# Editing a nanobody against a Fic protein

The target is the filamentation induced by cAMP protein Fic from Desulfitobacteriaceae, or possibly one domain of it.

Target sequence: MSKIRSILDQQYPHFDHEKYPTVYEKAAMLWYFLTKNHCFVDGNKRVGFYAASILLKINGYSDNVDDDEAYAKAIQISCSQLTGKALDTYILELSHWLKERFPK

Starting nanobody, numbered sequentially along the chain: QVQLQESGGGLVQAGGSLRLSCAVSGSTVSDFFVDWYRQAPGKQRELVASLFTDGSTFYADSVKGRFTITRDNAKNTVYLQMNSLKPEDTAVYYCHAFTRASDDYSTLLYYWGQGTQVTVSS

Backbone model:
């Protein structure tokens, strides 16, 4: 948890840790924002996922993720135009998706 | 009791069309993120299409341009229109939905339908 929090604070100094309390929610938020904000170059569609994956791994979580499945999820994020409560709900779902695939 | 009931599957020739329905009972369909998954024998279940609560959509690359997901709020139903069907589209198709619990916004509620078989012959 503390390693994830430190990284998020460096990248996003005003990140709302109260809104996303779990490590999986923070990783999902990182994945989403990197995908939306900086990863529109064709070769970089997976960069947000890899950043979230690294964040979880340095906090002691293992991965069991199929690369094609992660790519499909990254494309889903790219196609979304979510705001407000719908975005919050999607981030929570994405955190559950990560939790199922990154057990301790 | 929220329930999802798929219908509209069947046998169709390659190049043909089917429309799958996912009827929602016990709640309002527009409150849900709704997905279609499919699973062919011996393969993992894969995401095919999504309809988000804001009306935005996603399609897997394998079906993009051929499948269309829509919602009819009056009928409380989500549809998957499948055109230009190919033998590799043969699978059991599952409706999946999720939303936040009304009494605990930190909790998601998940629902699956029982599935409907789609068989595309060459």
């Amino acid at each position: 948890m503390s390693k994830i929090r430190s990284i998020l604070d460096q990248q996003y100094p005003h990140f709302d840790h109260e809104k996303y309390p779990t490590v999986y929610e923070k990783a999902a938020m990182l994945w989403y924002f990197l995908t939306k904000n900086h990863c529109f170059v064709d070769g970089n569609k997976r960069v947000g996922f890899y950043a979230a994956s690294i964040l979880l791994k340095i906090n002691g979580y293992s991965d069991n993720v199929d690369d094609d499945e992660a790519y499909a999820k990254a494309i889903q994020i790219s196609c979304s135009q979510l705001t407000g409560k719908a975005l919050d709900t999607y981030i929570l779902e994405l955190s559950h998706w990560l939790k199922e695939r990154f057990p301790k | 009791q929220v329930q999802l009931q798929e219908s509209g599957g069947g046998l169709v020739q390659a190049g043909g069309s089917l429309r799958l329905s996912c009827a929602v009972s016990g709640s309002t369909v527009s409150d849900f993120f709704v997905d279609w998954y499919r699973q062919a024998p011996g393969k993992q279940r894969e995401l095919v299409a999504s309809l988000f609560t804001d009306g935005s959509t996603f399609y897997a690359d394998s079906v993009k341009g051929r499948f269309t997901i829509t919602r009819d709020n009056a009928k409380n139903t989500v549809y998957l229109q499948m055109n230009s069907l190919k033998p590799e589209d043969t699978a059991v198709y599952y409706c999946h939905a999720f939303t936040r619990a009304s009494d605990d916004y930190s909790t998601l509620l998940y629902y699956w339908g029982q599935g409907t078989q789609v068989t595309v012959s060459s």

All structures and binding outcomes here come from a model, and none has been measured.

## The CDR2 edge and the CDR3 loop

Step 1 is D54L, and relative to the starting design, predicted binding deteriorates. The binder's D54, in CDR2, only grazes target Q81 and L82, yet with leucine there the model cannot place the binder reliably. So light a contact does not explain the loss, though an exposed loop position may suit a polar residue better. The starting design remains the running best.

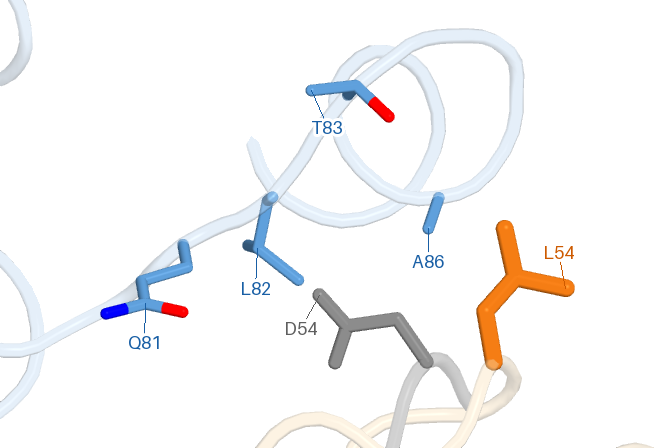
D54L near target Q81, L82, T83 and A86, with the old side chain in gray, the new one in orange and the target's residues in blue. Here and below, any dashes link polar atoms that lie close in one sampled model; only those that persist from model to model count as bonds in the text.

Step 2 brings R100T, and the binder is predicted to hold the target more tightly. In CDR3, R100 lies against target D88 and T89, hydrogen bonding to the D88 backbone and to T89. Threonine gives up D88 but still touches and hydrogen bonds to T89.

The neighbors adjust too. Binder F98 gains contact with target Y90, binder Y105 meets target K85, and binder Y110 leaves target E93 to lean on H96. A short side chain may let the whole loop settle more closely. R100T is carried forward.

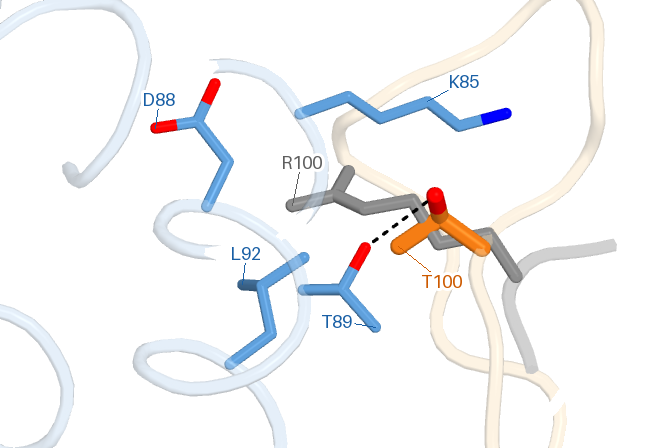
R100T beside target K85, D88, T89 and L92.

Step 3 sets F58R/Y105W/L108M against the running best: far weaker in the prediction. Before the edits, binder F58 in CDR2 rests on target I75 and Q76, while in CDR3, Y105 meets target K85 and L108 covers target L92, E93 and H96. Afterward no dependable complex emerges. A charge beside nonpolar I75 is a plausible cost, but these edits cannot be judged separately.

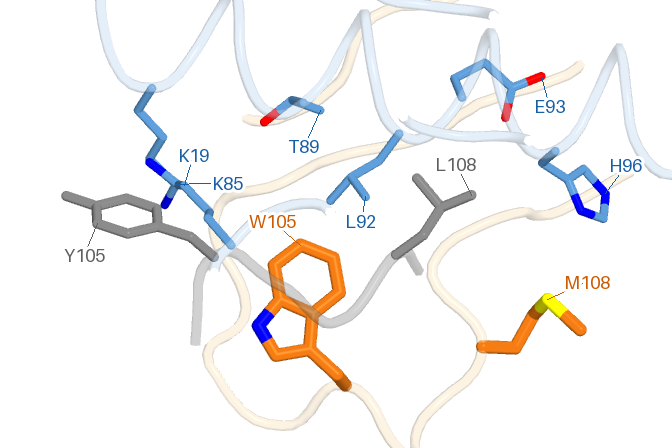
Y105W and L108M, laid onto the earlier design's pose, near target K85, L92, E93 and H96.

In step 4, T53V/S102P/Y110S leaves computed binding about unchanged. Valine turns binder position 53's glancing touch on target A86 into a firmer contact, serine at 110 lets go of target H96, and position 102 has no lasting contact either way. A gain and a loss may cancel, or both may matter little. The running best stays.

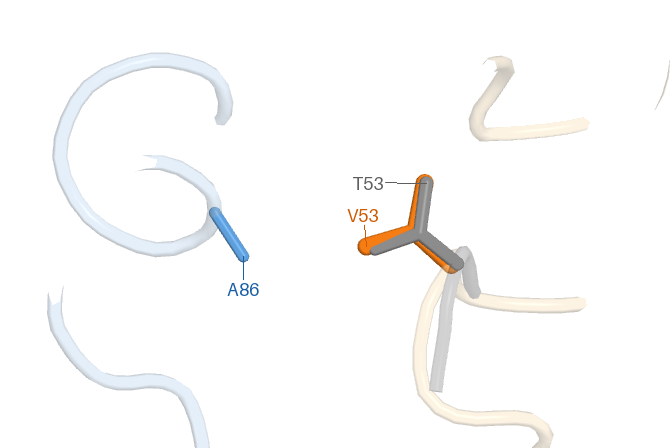
T53V next to target A86.

## The aromatic patches of CDR2 and CDR3

With F58L in step 5, the binder is expected to bind far more loosely. The F58 ring lies across I75 and Q76 on a target helix, and the leucine variant finds no trustworthy placement. Leucine is also hydrophobic, so this isolated edit suggests that the site needs the breadth and flat shape of the ring.

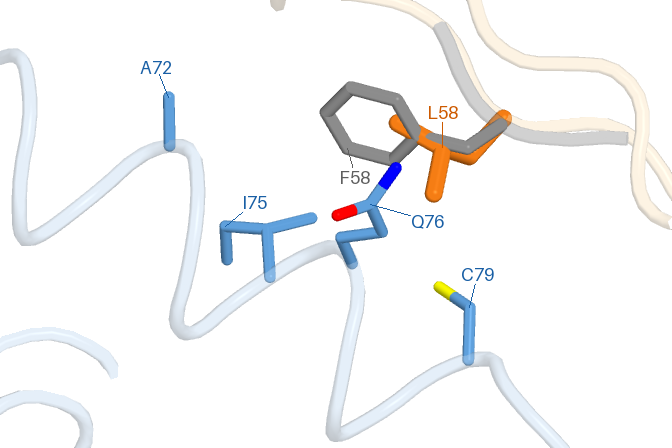
F58L facing target A72, I75, Q76 and C79.

Step 6 compares F52G/F98V/Y110F with the running best: much weaker, by the model's estimate. Binder F52 covers target Q76, S80 and L82, binder F98 covers target T89, Y90 and E93, and binder Y110 touches target H96. The variant's position on the target is uncertain. Losing rings from both CDR2 and CDR3 probably removes too much buried surface, though each edit's share is unknown.

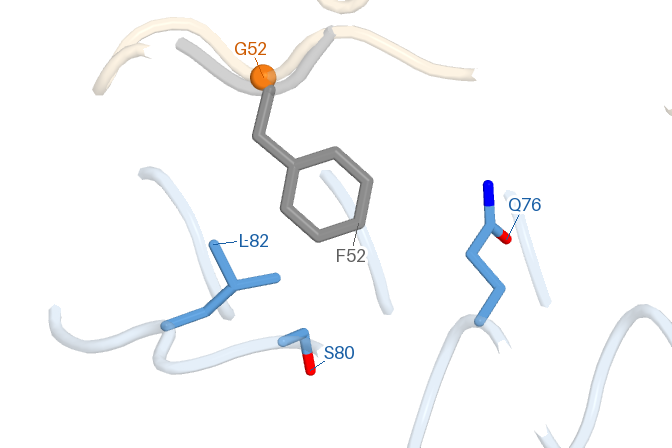
F52G, laid onto the earlier design's pose, opposite target Q76, S80 and L82.

Step 7 makes F52T alone, and predicted binding deteriorates sharply. Threonine still reaches target L82 but loses Q76 and S80. The phenyl ring appears to bridge the target's helix and the loop after it, a span too wide for a short side chain. F52 stays.

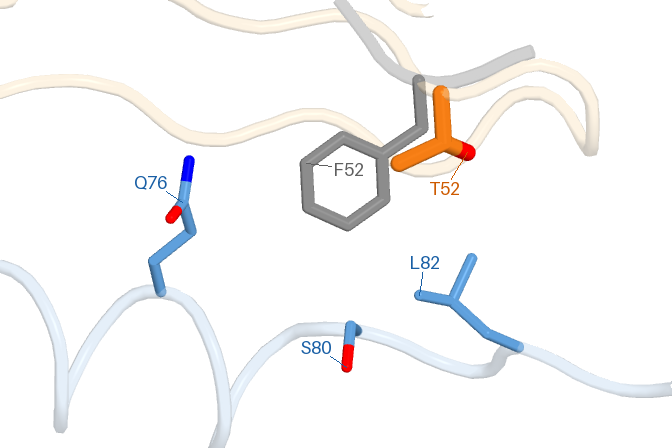
F52T beside target Q76, S80 and L82.

Once F98Y/T100Y/S102D is adopted in step 8, modelled binding becomes far looser. Binder F98 and T100 both rest on target T89, with T100 also hydrogen bonding to it, while S102 has no stable partner. The edited binder does not dock convincingly. A bulky tyrosine at 100 might crowd the loop, or the aspartate might be unwelcome near the target's acidic residues, but this step isolates neither.

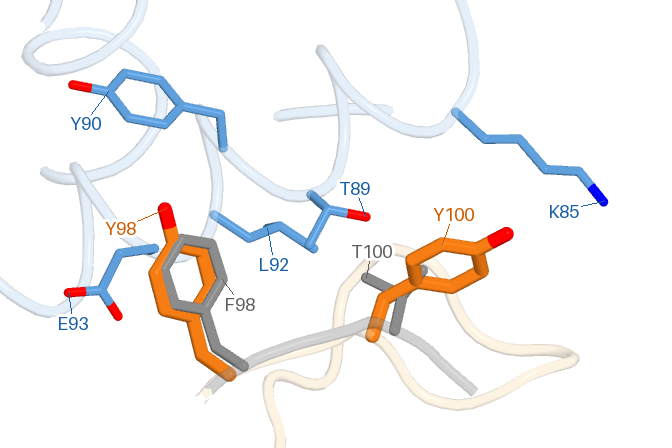
F98Y and T100Y near target K85, T89, Y90 and E93.

Step 9 weighs D54M/F58G/T99S against the running best: far weaker as computed. Binder D54 and T99 only brush target Q81 and T89, respectively, whereas glycine at 58 removes the whole side chain covering target I75 and Q76. No reliable arrangement results. This agrees with step 5, although replacing D54 has also been costly on its own.

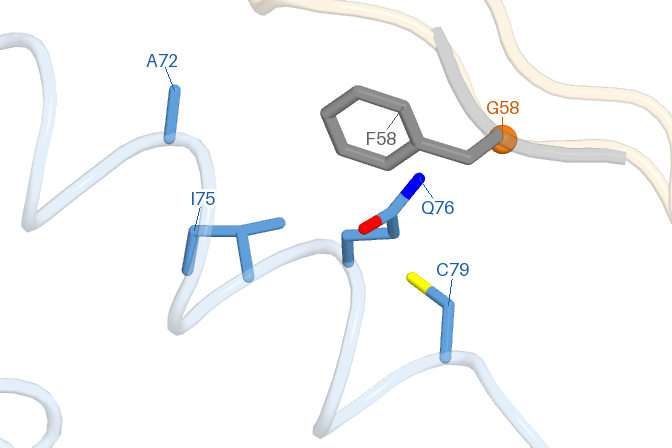
F58G, laid onto the earlier design's pose, opposite target A72, I75, Q76 and C79.

## The central helix and its flanks

For F33V/D54F/L108V in step 10, expected binding drops steeply. Binder F33, in CDR1, sits among target L82, A86, T89 and Y90, and binder L108 lies farther along the same helix at L92, E93 and H96. The model loses track of how the variant binds. Valines probably leave gaps at both sites, but a hydrophobic replacement for the binder's peripheral D54 could also account for the result.

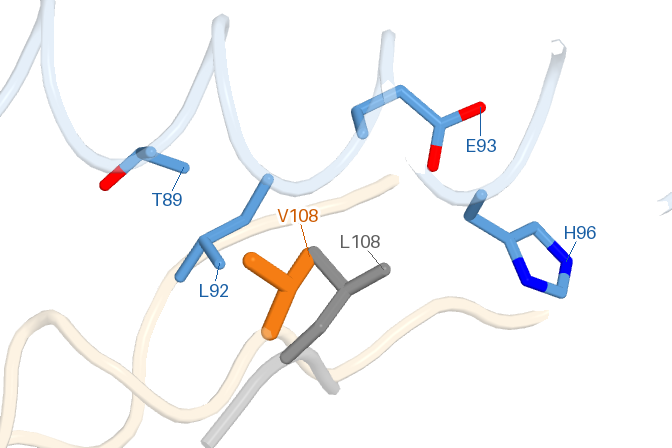
L108V, laid onto the earlier design's pose, near target T89, L92, E93 and H96.

With F58I/S106E/Y110W in step 11, the binder is predicted to grip far more loosely. Originally binder F58 contacts target I75 and Q76, S106 skims target L92, and Y110 touches target H96. None of these sites can be assessed in the variant, whose placement is doubtful. Isoleucine, like leucine, may be a poor substitute for a flat ring, though the other edits could contribute.

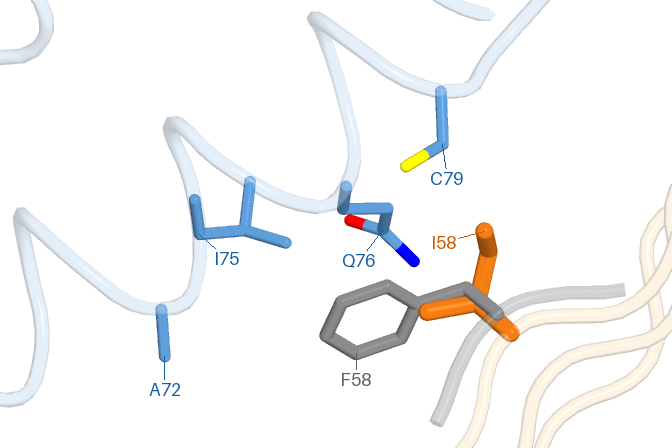
F58I facing target A72, I75, Q76 and C79.

Step 12 puts F52H/F98R/Y110L against the running best: much weaker in the model. The edits put a smaller, polar ring opposite target Q76, S80 and L82, a charge opposite T89, Y90 and E93, and a leucine opposite H96. Arginine could in principle pair with target E93, but no credible complex forms. Polar replacements for both phenylalanines are a likely, though unproven, cause.

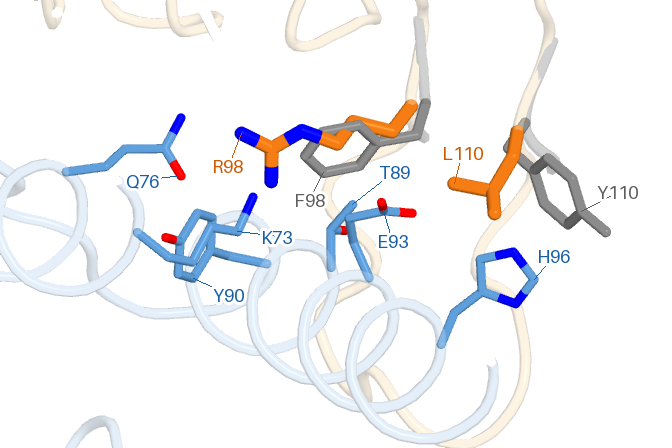
F98R and Y110L, laid onto the earlier design's pose, near target T89, Y90, E93 and H96.

Step 13 is F52K, and computed binding deteriorates severely. The ring's contacts with target Q76, S80 and L82 give way to an unresolved binding mode. Lysine has the length that threonine lacks, but it is narrow, flexible and charged, and these target residues offer no opposite charge. Reach alone seems insufficient.

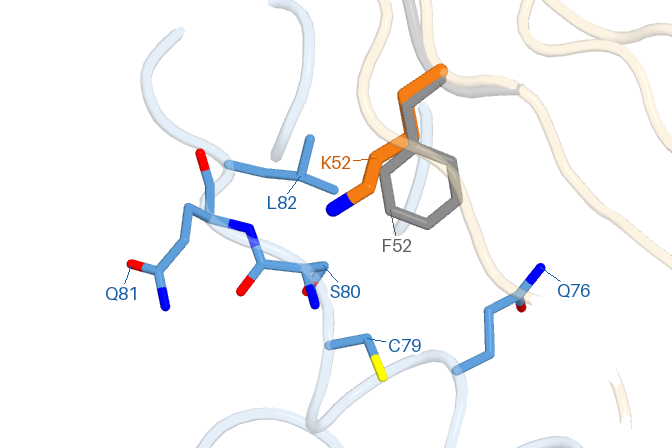
F52K, laid onto the earlier design's pose, beside target Q76, S80, Q81 and L82.

Once step 14 introduces T53M/F58M/F98K, predicted binding is far looser. Binder T53 makes only slight contact with target A86, but the other edits take the rings away from target I75 and Q76 and from T89, Y90 and E93. The variant cannot be positioned with any certainty. Flexible chains may cover these surfaces poorly, although no single edit can be blamed.

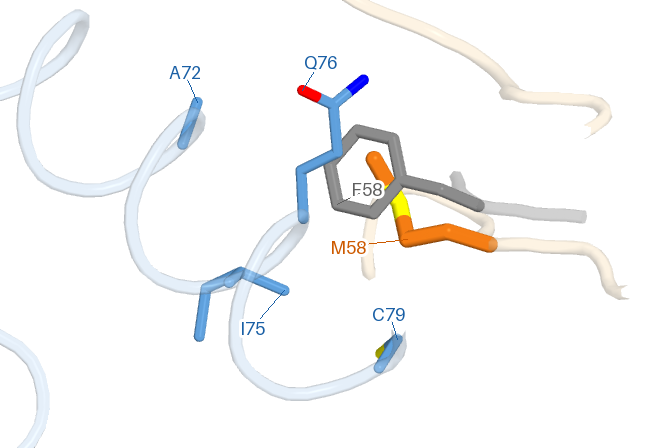
F58M facing target A72, I75, Q76 and C79.

Step 15 measures F58Y/F98S/T100L against the running best: far weaker in the prediction. Tyrosine keeps a ring opposite target I75 and Q76, but serine removes the one at target Y90, and leucine cannot make threonine's side-chain hydrogen bond to target T89. The complex is left poorly defined. With those changes in CDR3, the step says little about tyrosine at 58.

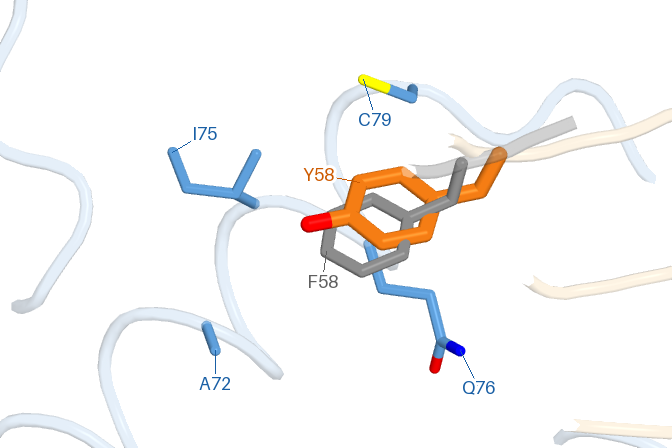
F58Y facing target A72, I75, Q76 and C79.

## CDR3 and the surrounding surface

For S56G/A101P/Y105Q in step 16, modelled binding improves. Binder positions 56 and 101 have no persistent target contact before or after, and glutamine at 105 rests against target K85 as tyrosine does. The contacts therefore do not explain the gain. Glycine may ease a CDR2 turn, proline may stiffen CDR3, or glutamine may suit the exposed lysine. All three edits join R100T in the running best.

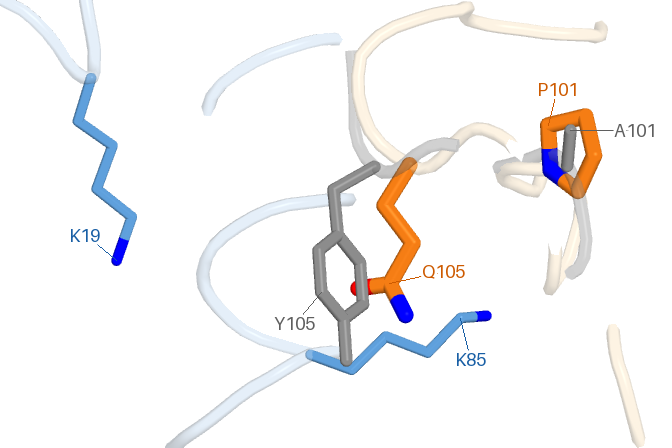
Y105Q and A101P, shown with target K19 and K85.

With F33L/T53W/L108F in step 17, the binder is expected to bind much more loosely. The edits shrink the binder side chain among target L82, A86, T89 and Y90, enlarge its neighbor beside A86, and put a ring against L92, E93 and H96. No secure fit is found. Gaps, crowding or both could be responsible, even though every new residue is hydrophobic.

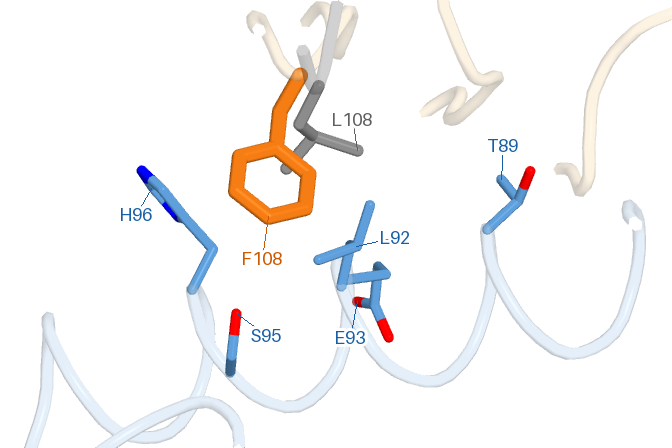
L108F near target T89, L92, E93 and H96.

Step 18 sets F98Q alone against the running best: far weaker as computed. Phenylalanine lies on target T89, Y90 and E93, while the glutamine variant has no dependable orientation. A flexible amide presumably cannot replace the broad face of a ring beside target Y90.

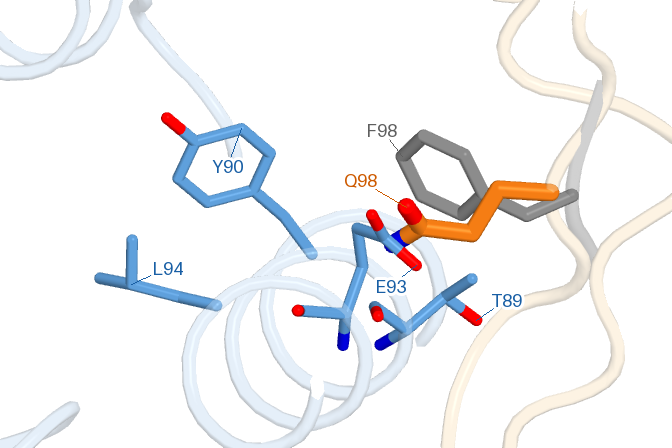
F98Q, laid onto the earlier design's pose, near target T89, Y90, E93 and L94.

Step 19 is F98Y/S106R/Y110L, and relative to the running best, predicted binding improves. Tyrosine at binder position 98 preserves the ring's contacts with target T89, Y90 and E93. Where S106 only skims target L92, arginine forms a salt bridge with target E25 and a hydrogen bond to the backbone of target K19. Leucine at 110 stays against target H96 but gives up the hydrogen bond that Y110 makes to it in the running best.

The arginine's new reach is the most plausible source of the gain, though it is never tested alone. F98Y and Y110L are evidently tolerated here, which suggests that their companion edits drive the losses in steps 8 and 12. All three edits are kept.

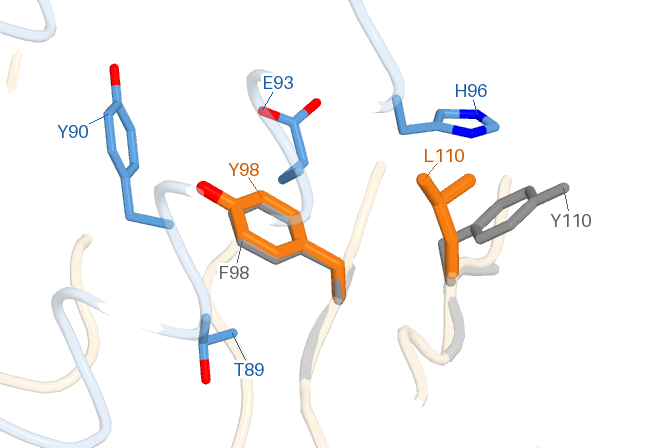
F98Y and Y110L beside target T89, Y90, E93 and H96.

## The whole interface

The best design overall carries S56G/F98Y/R100T/A101P/Y105Q/S106R/Y110L. It has a confidently modelled interface and is predicted to bind far better than the starting design.

Final sequence: QVQLQESGGGLVQAGGSLRLSCAVSGSTVSDFFVDWYRQAPGKQRELVASLFTDGGTFYADSVKGRFTITRDNAKNTVYLQMNSLKPEDTAVYYCHAYTTPSDDQRTLLLYWGQGTQVTVSS

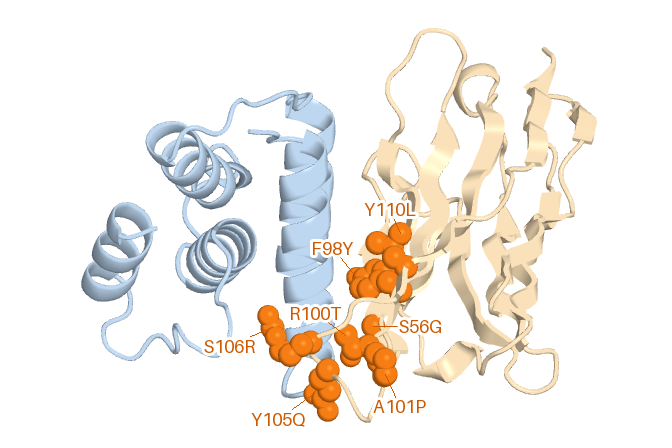
The whole final complex, with the target in pale blue, the binder in pale orange and the side chains that differ from the start as orange spheres.

The predictions favor aromatic rings at the heart of the binder: F52 over target Q76, S80 and L82, F58 over target I75, Q76 and C79, and phenylalanine or tyrosine at 98 against target T89, Y90 and E93. Single edits support each position. Binder F33 and L108 also cover the target's central helix and look worth keeping, although they are only changed alongside other residues.

Around that core, the predictions favor well-placed polar groups. Binder D35 and S50 hydrogen bond to target Q76, a compact threonine at 100 bonds to target K85 and T89, and a long, positive side chain at 106 reaches target E25. Binder positions 105 and 110 can do without rings, and G56 and P101 may help through loop shape.

The predictions argue against trading the core rings for small, aliphatic or charged side chains, returning to arginine at 100, or putting a hydrophobic residue such as leucine in place of the binder's D54.